Mutating a minibinder against a Tannerella RNA-binding protein

The surface this binder covers is mostly helical, a stretch of hydrophobic side chains bordered by charged and polar ones. It belongs to an RNA-binding protein from Tannerella, and the sequence may represent one domain of that protein. All structures and outcomes here are computed, so better and worse refer to predictions and never to measured affinity.

Target sequence: MKRVKAQSIGEILREFFAQNPEIGRRLDEVRVVHAWREVLGPGVSQATREAYVRGATLHVVLDSAVLRSELMMWRDRLVHALNERVGTDVIREIRFR

Starting binder, 94 residues: DKEKALQALKRLADLLKRIKKILKKGLAHHDGGHDEEILEKLLHEIDAAIKLMKKFEKNHGKKSKAAAEKALKALLEVLIKILEEFEEEEEEEQ

Co-folded model of the target and the binder:
């Protein structure tokens, strides 16, 4: 029997992002910020005063200079991990402030 | 940039209203394999996001770029939760 409701929520979302790619990019930026807090755990998350994406760069403001120094050594690995968790290459670098 | 953020907010609000209608139909049928508690929580968050957008529109005389970006982020966070719940369902329907 023919389905009257052929369109699922997933199809609606796919069409929306196809028609609004700039919104999809903003969504991916929000997802990277969430991934930062999830990947590094609650200790780093609590020390993160601010995180935002600008261009292809994730900017992170940390309350601890020691933590900032430690995480700087892991920048390339963190870029890979964050992009992998989001499922797309959103950022190319991380800059600590 | 303020104009772009306002356009994005309107499009997101319309999307969330459309999704809300579909979710309410799903709850009414009782035959979903999804947890009714999860769907009810999503509906509450969608309603909160729509109310936020309505309050933002009513205060339009104070619409700065920063306020528009904050509202946009809030709506996108609700959209992320919707995607987390329904992206997996679509993959199964391949």
């Amino acid at each position: 029997m023919k389905r009257v409701k052929a369109q699922s929520i997933g199809e609606i979302l796919r069409e929306f992002f196809a028609q609004n790619p700039e919104i999809g990019r903003r969504l991916d930026e929000v997802r990277v910020v969430h991934a930062w807090r999830e990947v590094l755990g609650p200790g780093v998350s609590q020390a993160t005063r601010e995180a935002y994406v600008r261009g292809a760069t994730l900017h992170v403001v940390l309350d601890s200079a020691v933590l900032r120094s430690e995480l700087m050594m892991w920048r390339d690995r963190l870029v890979h991990a964050l992009n992998e968790r989001v499922g797309t290459d959103v950022i190319r670098e991380i800059r600590f402030r | 940039d303020k104009e772009k953020a306002l356009q994005a907010l309107k499009r997101l609000a319309d999307l969330l209203k459309r999704i809300k209608k579909i979710l309410k139909k799903g709850l009414a049928h009782h035959d979903g394999g999804h947890d009714e508690e999860i769907l009810e929580k999503l509906l509450h968050e969608i309603d909160a996001a729509i109310k936020l957008m309505k309050k933002f529109e009513k205060n339009h005389g104070k619409k700065s770029k920063a306020a528009a970006e904050k509202a946009l982020k809030a709506l996108l966070e609700v959209l992320i939760k919707i995607l987390e719940e329904f992206e997996e369902e679509e993959e199964e329907e391949q």

The binder meets the target with its first and third helices. The first lies along target Ile9, Ile12, Phe16 and Ile23. The third covers target Leu13, Phe17, Leu27 and Val30 and forms salt bridges to Arg26 and Arg31. Each variant is compared with the parent sequence, meaning the best design so far. Mutations are always in the binder.

Variant L15Y/R18H/L72Y/L76D is predicted to behave as a severely compromised binder. No reliable complex emerges, so only the old contacts can guide an explanation. Binder Leu15 rests on target Phe16, Arg18 contacts Gln7 and Ile12, and Leu72 grazes Arg26. Binder Leu76 sits against target Arg26, Leu27 and Val30, where burying an aspartate could be costly, although the four mutations cannot be separated.

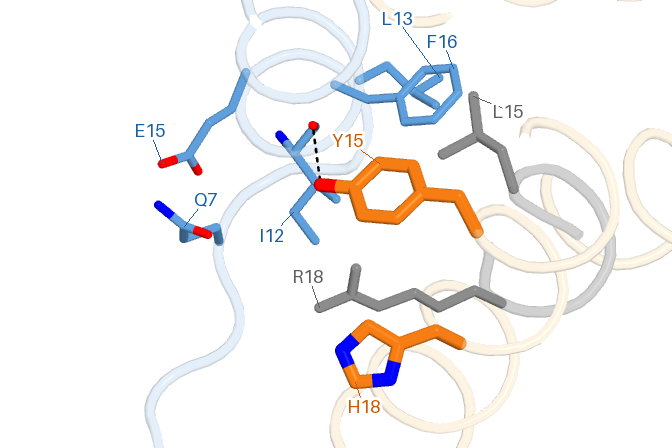
L15Y and R18H near target Gln7, Ile12 and Phe16, with old side chains gray, new ones orange and target residues blue. These views use one predicted model apiece and draw its polar contacts as dashes; the text follows the consensus of the predictions, so the two can differ.

R11I/L12F, compared with the parent sequence, is predicted to reduce affinity sharply, again without a dependable pose. Both original residues lie against target Phe16 and Ile23, and binder Arg11 also hydrogen-bonds to Asn20 and pairs with Glu22. Isoleucine cannot make those polar contacts, and phenylalanine may be too bulky for position 12.

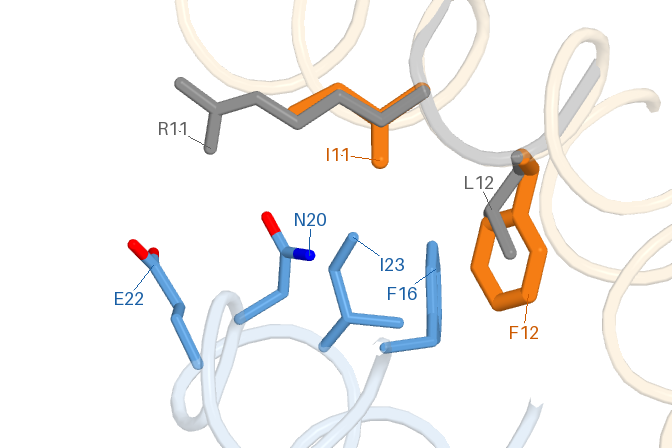
R11I and L12F beside target Phe16, Asn20, Glu22 and Ile23.

Within the binder, the L15Y/R18K change greatly decreases predicted affinity. Binder Tyr15 keeps target Phe16 and adds Ile12 and a hydrogen bond to Gln19, while Lys18 loses the bond to Gln7 and only brushes Ile12. The binder shifts, pulling its Arg11 off target Phe16 and Ile23 and its Leu12 off Ile23. The new local contacts seem to come at the expense of how the helix sits.

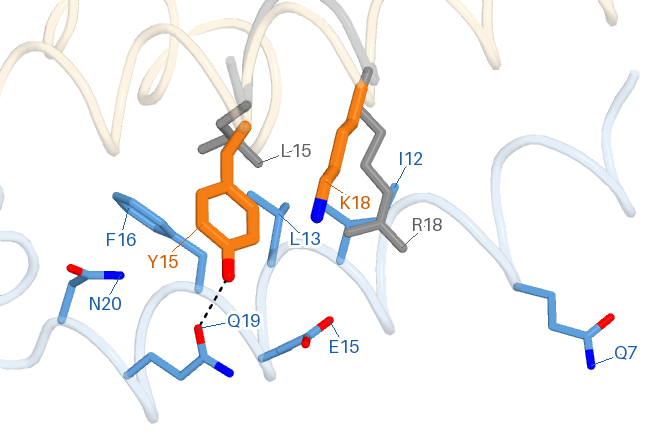
L15Y and R18K with target Gln7, Ile12, Phe16 and Gln19.

Here L12F/K73Q/E77K/E87F lowers predicted binding steeply, and the complex cannot be placed with confidence. The mutations replace binder Lys73, which skims target Val30, Glu77, which hydrogen-bonds to His34, and Glu87, which pairs with Arg31. Both variants carrying L12F have fared badly, consistent with crowding near target Phe16 and Ile23, but neither isolates it.

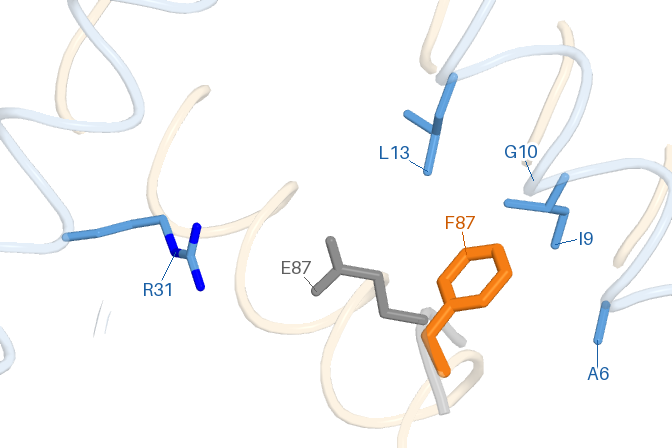
E87F amid target Ile9, Leu13 and Arg31.

Variant A8M/L12I is modelled as an improved binder. Where binder Ala8 reaches only target Ile23, Met8 also lies along Glu22 and Arg26. Binder Ile12 keeps Ile23 but gives up Phe16, and Ile19 gains contact with target Ile9. The long, flexible methionine plausibly covers surface that alanine leaves open, though either mutation may contribute. This becomes the parent sequence.

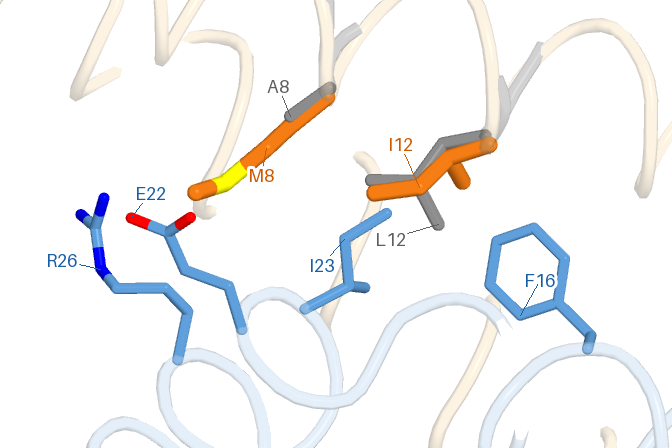
A8M and L12I against target Phe16, Glu22, Ile23 and Arg26.

R11V/L15F/I82V/E92V is predicted to roughly preserve affinity relative to that parent. Binder Val11 holds target Phe16 and Ile23 without the hydrogen bond to Asn20, and Phe15 spreads from Phe16 onto Ile12 and Leu13. Binder Val82 still meets target Leu13, position 92 stays clear of the target, and Ile19 loses Ile9. Gains and losses may cancel, and the parent is kept.

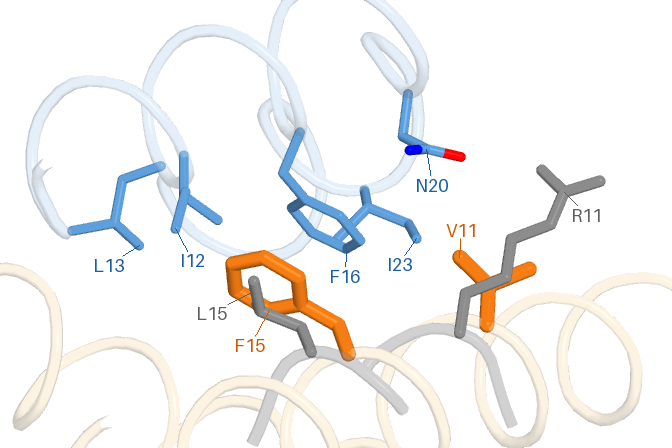
R11V and L15F with target Ile12, Leu13, Phe16, Asn20 and Ile23.

The L76V/F86I change decreases the binder's predicted affinity. The partners stay the same: target Arg26, Leu27 and Val30 for position 76, and Ile9 for position 86. Elsewhere, binder Met8 loses target Arg26 and Arg18 loses Gln7, while Ile19 gains Leu13 and Glu93 gains Arg3. The smaller, beta-branched side chains may fit less snugly, but the contacts do not settle the cause.

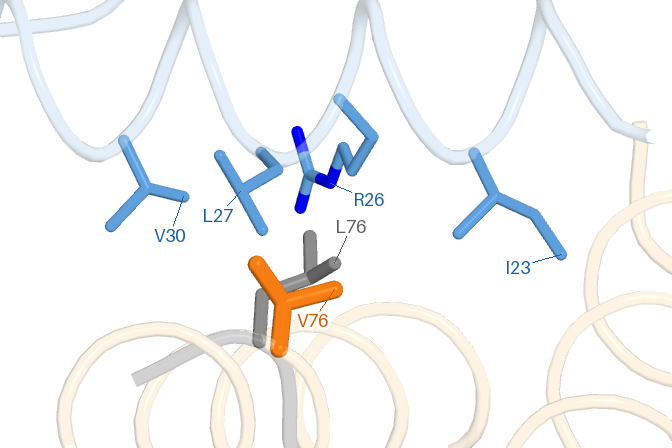
L76V facing target Ile23, Arg26, Leu27 and Val30.

Here R18Y/K62A keeps predicted binding about steady, and the parent stands. Binder Tyr18 rests on target Ile12 as the arginine does, but drops the hydrogen bond to Gln7. Position 62 has no lasting contact either way. The bond to Gln7 therefore appears dispensable.

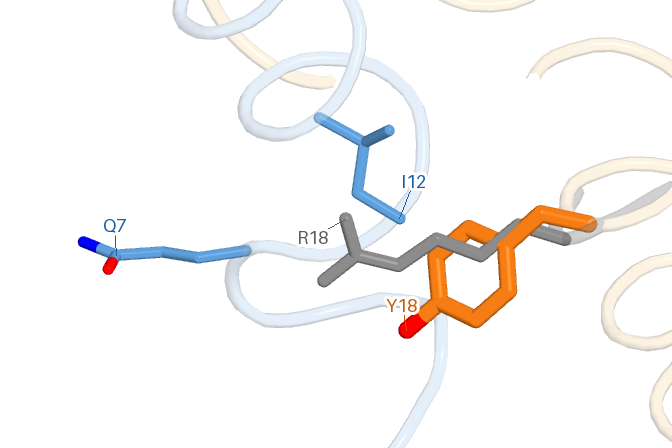
R18Y next to target Gln7 and Ile12.

Variant R18M/E90D is predicted to behave much like the parent sequence and is not carried forward. Binder Met18 also keeps target Ile12 without Gln7. In the loop after the third helix, Asp90 retains the salt bridge to target Arg14 but loses the hydrogen bond that glutamate makes to the Glu11 backbone. Neither hydrogen bond seems to matter much.

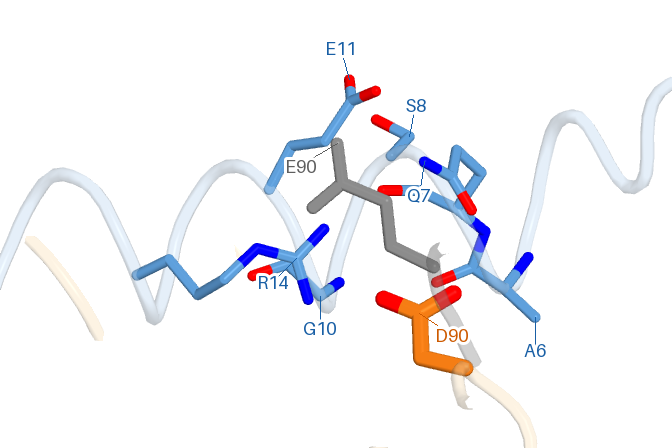
E90D near target Glu11 and Arg14.

L15F/L72I/I80W/E90D, compared with the parent sequence, is expected to leave affinity about the same. Binder Phe15 again spans target Ile12, Leu13 and Phe16, Ile72 still grazes Arg26, and Trp80 trades Leu27 for His34 while keeping Val30 and Arg31. Binder Asp90 leaves target Arg14, Arg11 loses Phe16, and Ile19 loses Ile9. Position 80 apparently has room for a large ring, but the parent is retained.

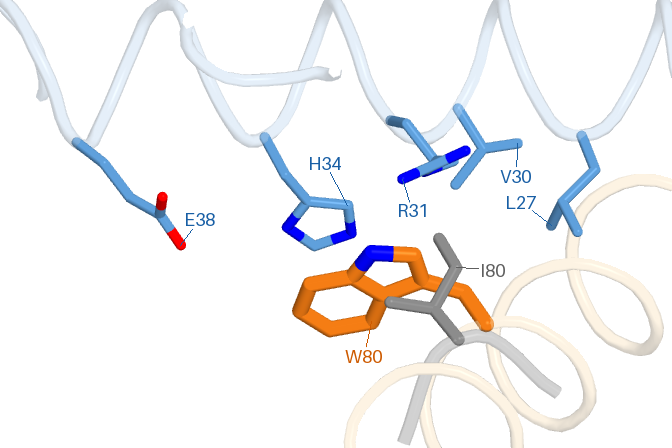
I80W among target Leu27, Val30, Arg31 and His34.

Within the binder, I19N/L76I/E89K/E90D causes a large fall in predicted affinity and leaves no trustworthy pose. E90D has been tolerated before, and binder Glu89 has no stable target contact. Suspicion falls on the polar asparagine replacing binder Ile19 against target Ile9, and on another beta-branched residue at position 76.

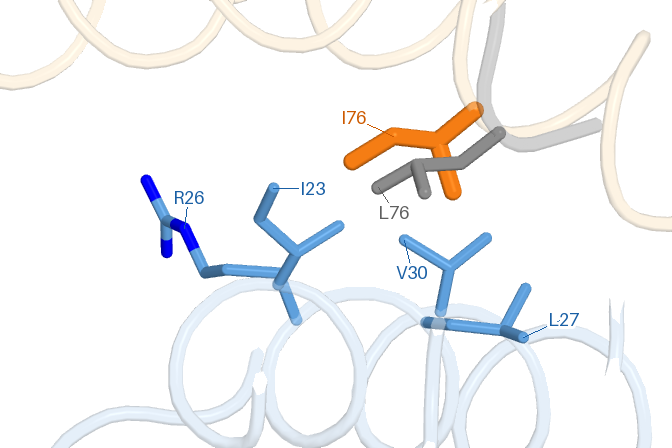
L76I alongside target Ile23, Arg26, Leu27 and Val30.

Here I22Y/L79K lowers predicted binding drastically, with no well-defined complex. In the parent, binder Ile22 contacts target Ile9 and Ile12, and Leu79 contacts Phe17 and Leu27. A lysine charge on that hydrophobic patch is a likely liability, though this pair alone cannot clear the tyrosine.

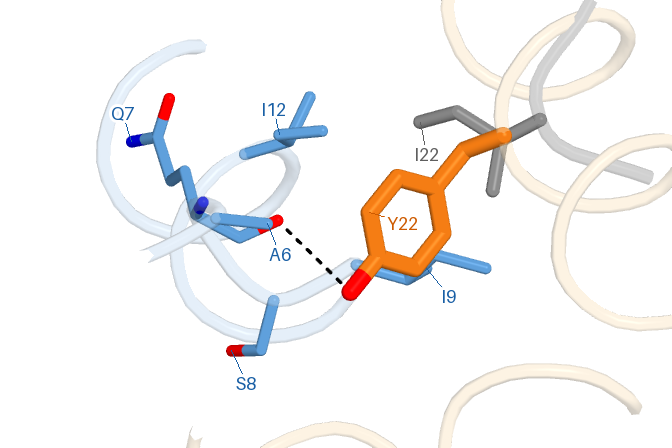
I22Y close to target Ile9 and Ile12.

Variant I12A/L15N is modelled as a much weaker binder. Binder Ala12 touches target Phe16 instead of Ile23, and Asn15 lies on Ile12 and Phe16. Binder Met8 moves from target Glu22 and Arg26 to Asn20, and Arg11 loses Phe16. New contacts from binder Arg18 to target Glu15 and from Ile19 to Ile12 do not compensate. Shrinking one hydrophobic side chain and making another polar probably weakens the packing around target Phe16 and Ile23.

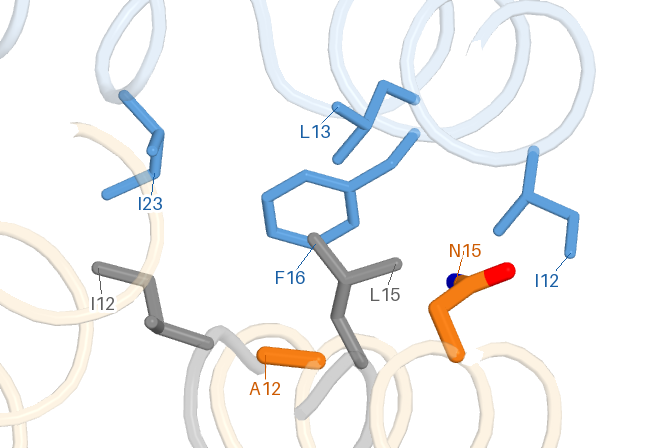
I12A and L15N with target Ile12, Leu13, Phe16 and Ile23.

R11P/I12L/I22P/E77H is predicted to reduce affinity relative to the parent sequence. Binder Pro11 keeps only target Phe16, Pro22 keeps only Ile9, Leu12 regains Phe16, and His77 remains marginal near Val30 and His34. Binder Leu76 loses target Val30, while Ile19 gains Leu13. Prolines lack the backbone hydrogen-bond donor a helix needs, so they may strain the first helix, though the variant also undoes L12I.

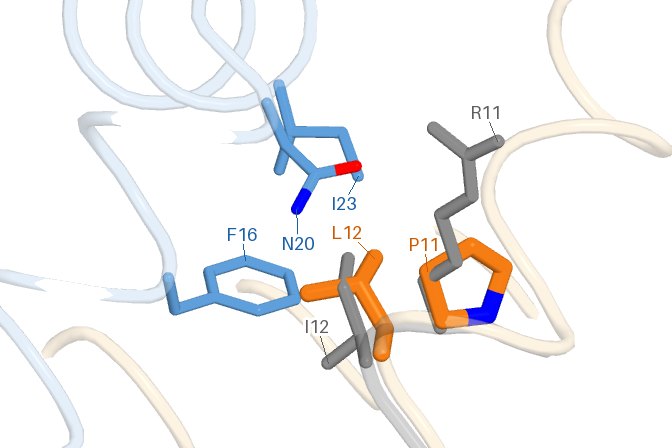
R11P and I12L by target Phe16, Asn20 and Ile23.

The A5T/I22L/L83Q/E84D change increases the binder's predicted affinity. Binder Gln83 gives up leucine's packing on target Leu13, Phe17 and Leu27 and hydrogen-bonds to Arg31. Binder Asp84 forms a salt bridge to the same arginine, where Glu84 has no steady contact. Binder Leu22 keeps target Ile9 but not Ile12, and Thr5 stays off the interface. Paired polar contacts to Arg31 may outweigh the lost packing, although no mutation is tested alone. All four pass into the new parent sequence.

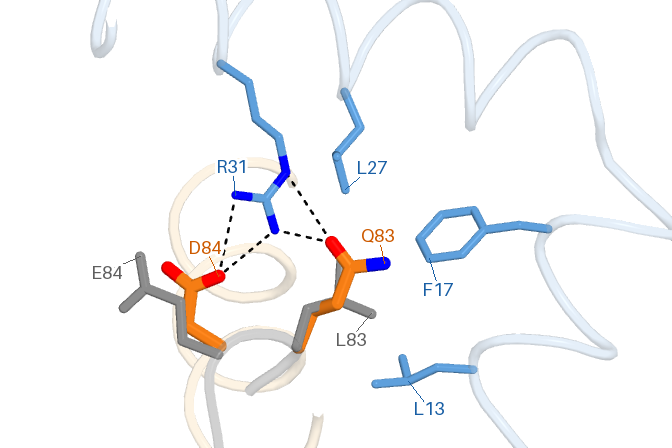
L83Q and E84D with target Leu13, Phe17, Leu27 and Arg31.

Here E36K/I80M holds predicted binding near the parent's level and is not adopted. Binder position 36, on the second helix, has no steady target contact. Binder Met80 keeps target Leu27 and Arg31 and swaps Val30 for His34, while Glu77 picks up Val30. Position 80 again seems to accept a different hydrophobic shape.

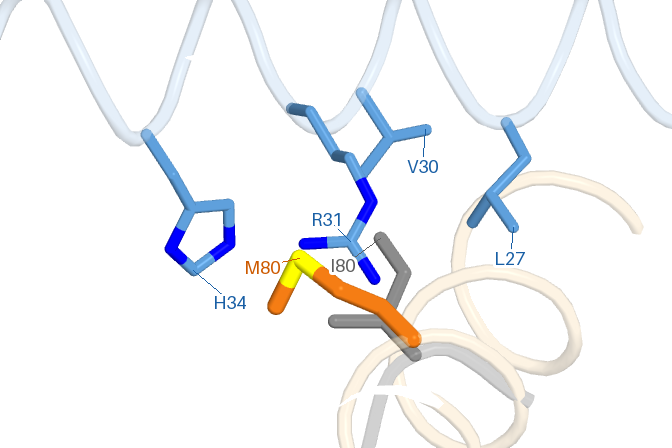
I80M surrounded by target Leu27, Val30, Arg31 and His34.

Variant L15F/F86L is predicted to be about equivalent to the parent sequence, which stays in place. Binder Phe15 covers target Ile12, Leu13 and Phe16, and Leu86 keeps Ile9. Binder Ile82 gains target Leu13, but Arg11 loses Phe16 and Glu90 approaches the like-charged Glu11. The ring's broader contact again brings no net gain.

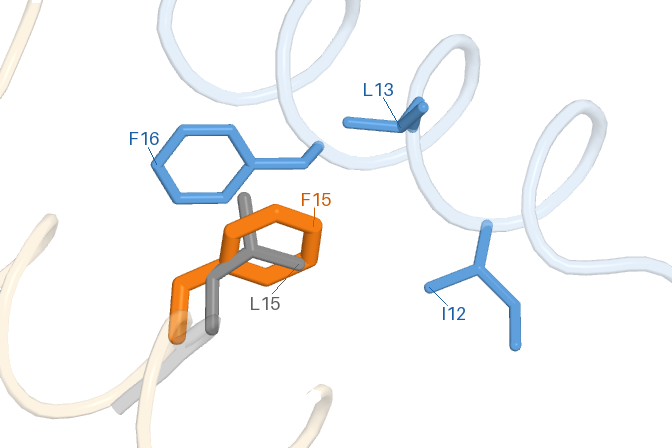
L15F against target Ile12, Leu13 and Phe16.

L22Y/L23I, compared with the parent sequence, is predicted to leave affinity essentially intact, so the parent is unchanged. Binder Tyr22 meets both target Ile9 and Ile12, Ile23 nearly loses Ile9, and Ile19 gains Leu13. Tyrosine is tolerated at position 22 in this background, which points toward L79K as the trouble in I22Y/L79K.

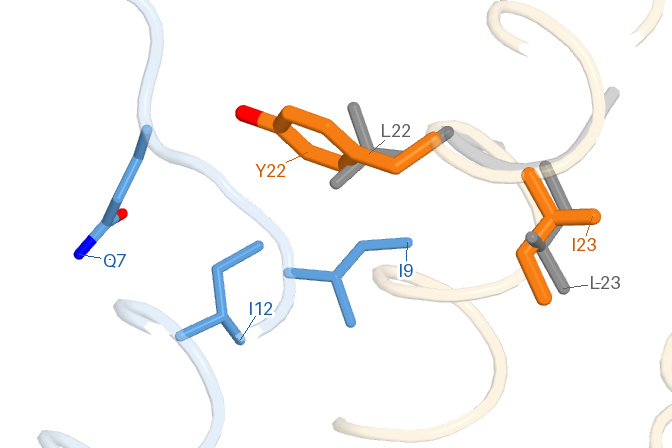
L22Y and L23I near target Gln7, Ile9 and Ile12.

Within the binder, the R18N/D84M change decreases predicted affinity. The short Asn18 hardly reaches target Ile12, and Met84 loses the salt bridge to Arg31 with nothing in its place. Either loss could account for the decline.

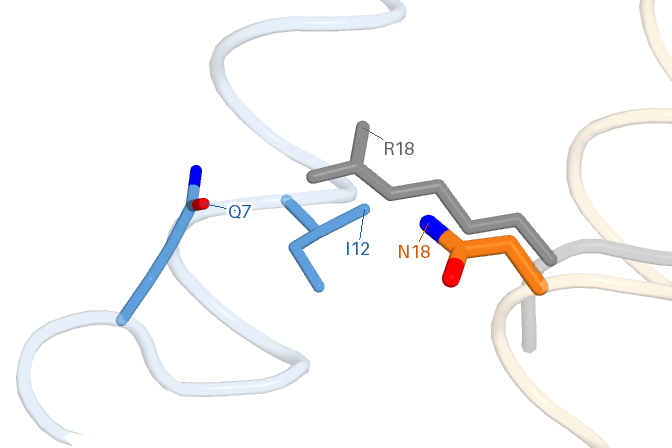
R18N beside target Gln7 and Ile12.

The best design overall carries A5T, A8M, L12I, I22L, L83Q and E84D. It is predicted to bind far better than the starting design, with a confidently modelled interface.

Final binder: DKEKTLQMLKRIADLLKRIKKLLKKGLAHHDGGHDEEILEKLLHEIDAAIKLMKKFEKNHGKKSKAAAEKALKALLEVLIKIQDEFEEEEEEEQ

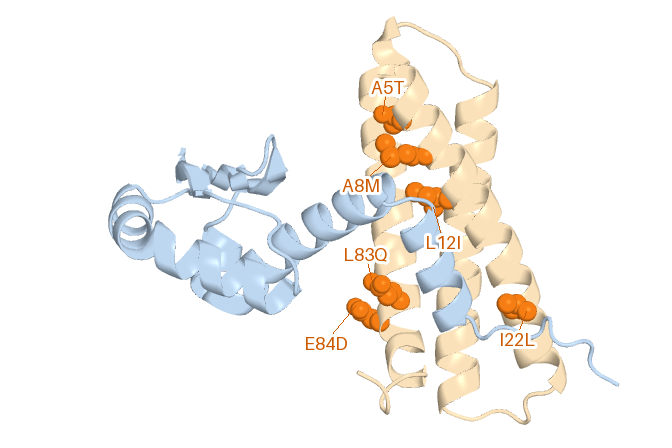
The whole final complex, with the target pale blue, the binder pale orange and side chains that differ from the start as orange spheres.

On the binder's first helix, the predictions favor hydrophobic cover for target Ile9, Ile12, Phe16 and Ile23. Binder Met8 and Ile12 together suit the area around target Ile23, while variants with phenylalanine or alanine at position 12 fare badly. Position 15 accepts leucine or phenylalanine, but the more polar tyrosine and asparagine appear only in much weaker designs. Position 18 seems to need enough length to reach target Ile12, as arginine, methionine and tyrosine do, although the lysine variant fares poorly. Binder positions 19, 22 and 23 meet target Ile9 with nonpolar side chains, and there is room for tyrosine at 22.

On the third helix, the predictions favor keeping binder Leu76 against target Leu27 and Val30, and Leu79 against Phe17. Position 80 takes isoleucine, methionine or tryptophan, and position 86 takes phenylalanine or leucine. The bordering arginines of the target are met by polar partners: binder Gln83 and Asp84 for Arg31, Glu69 for Arg26 and Glu90 for Arg14.

The changes to avoid appear to be charged or polar residues at binder positions 19, 76 and 79, beta-branching at 76, and prolines in the first helix. Since every variant combines mutations, these preferences remain inferences, and added contacts alone do not reliably raise predicted affinity.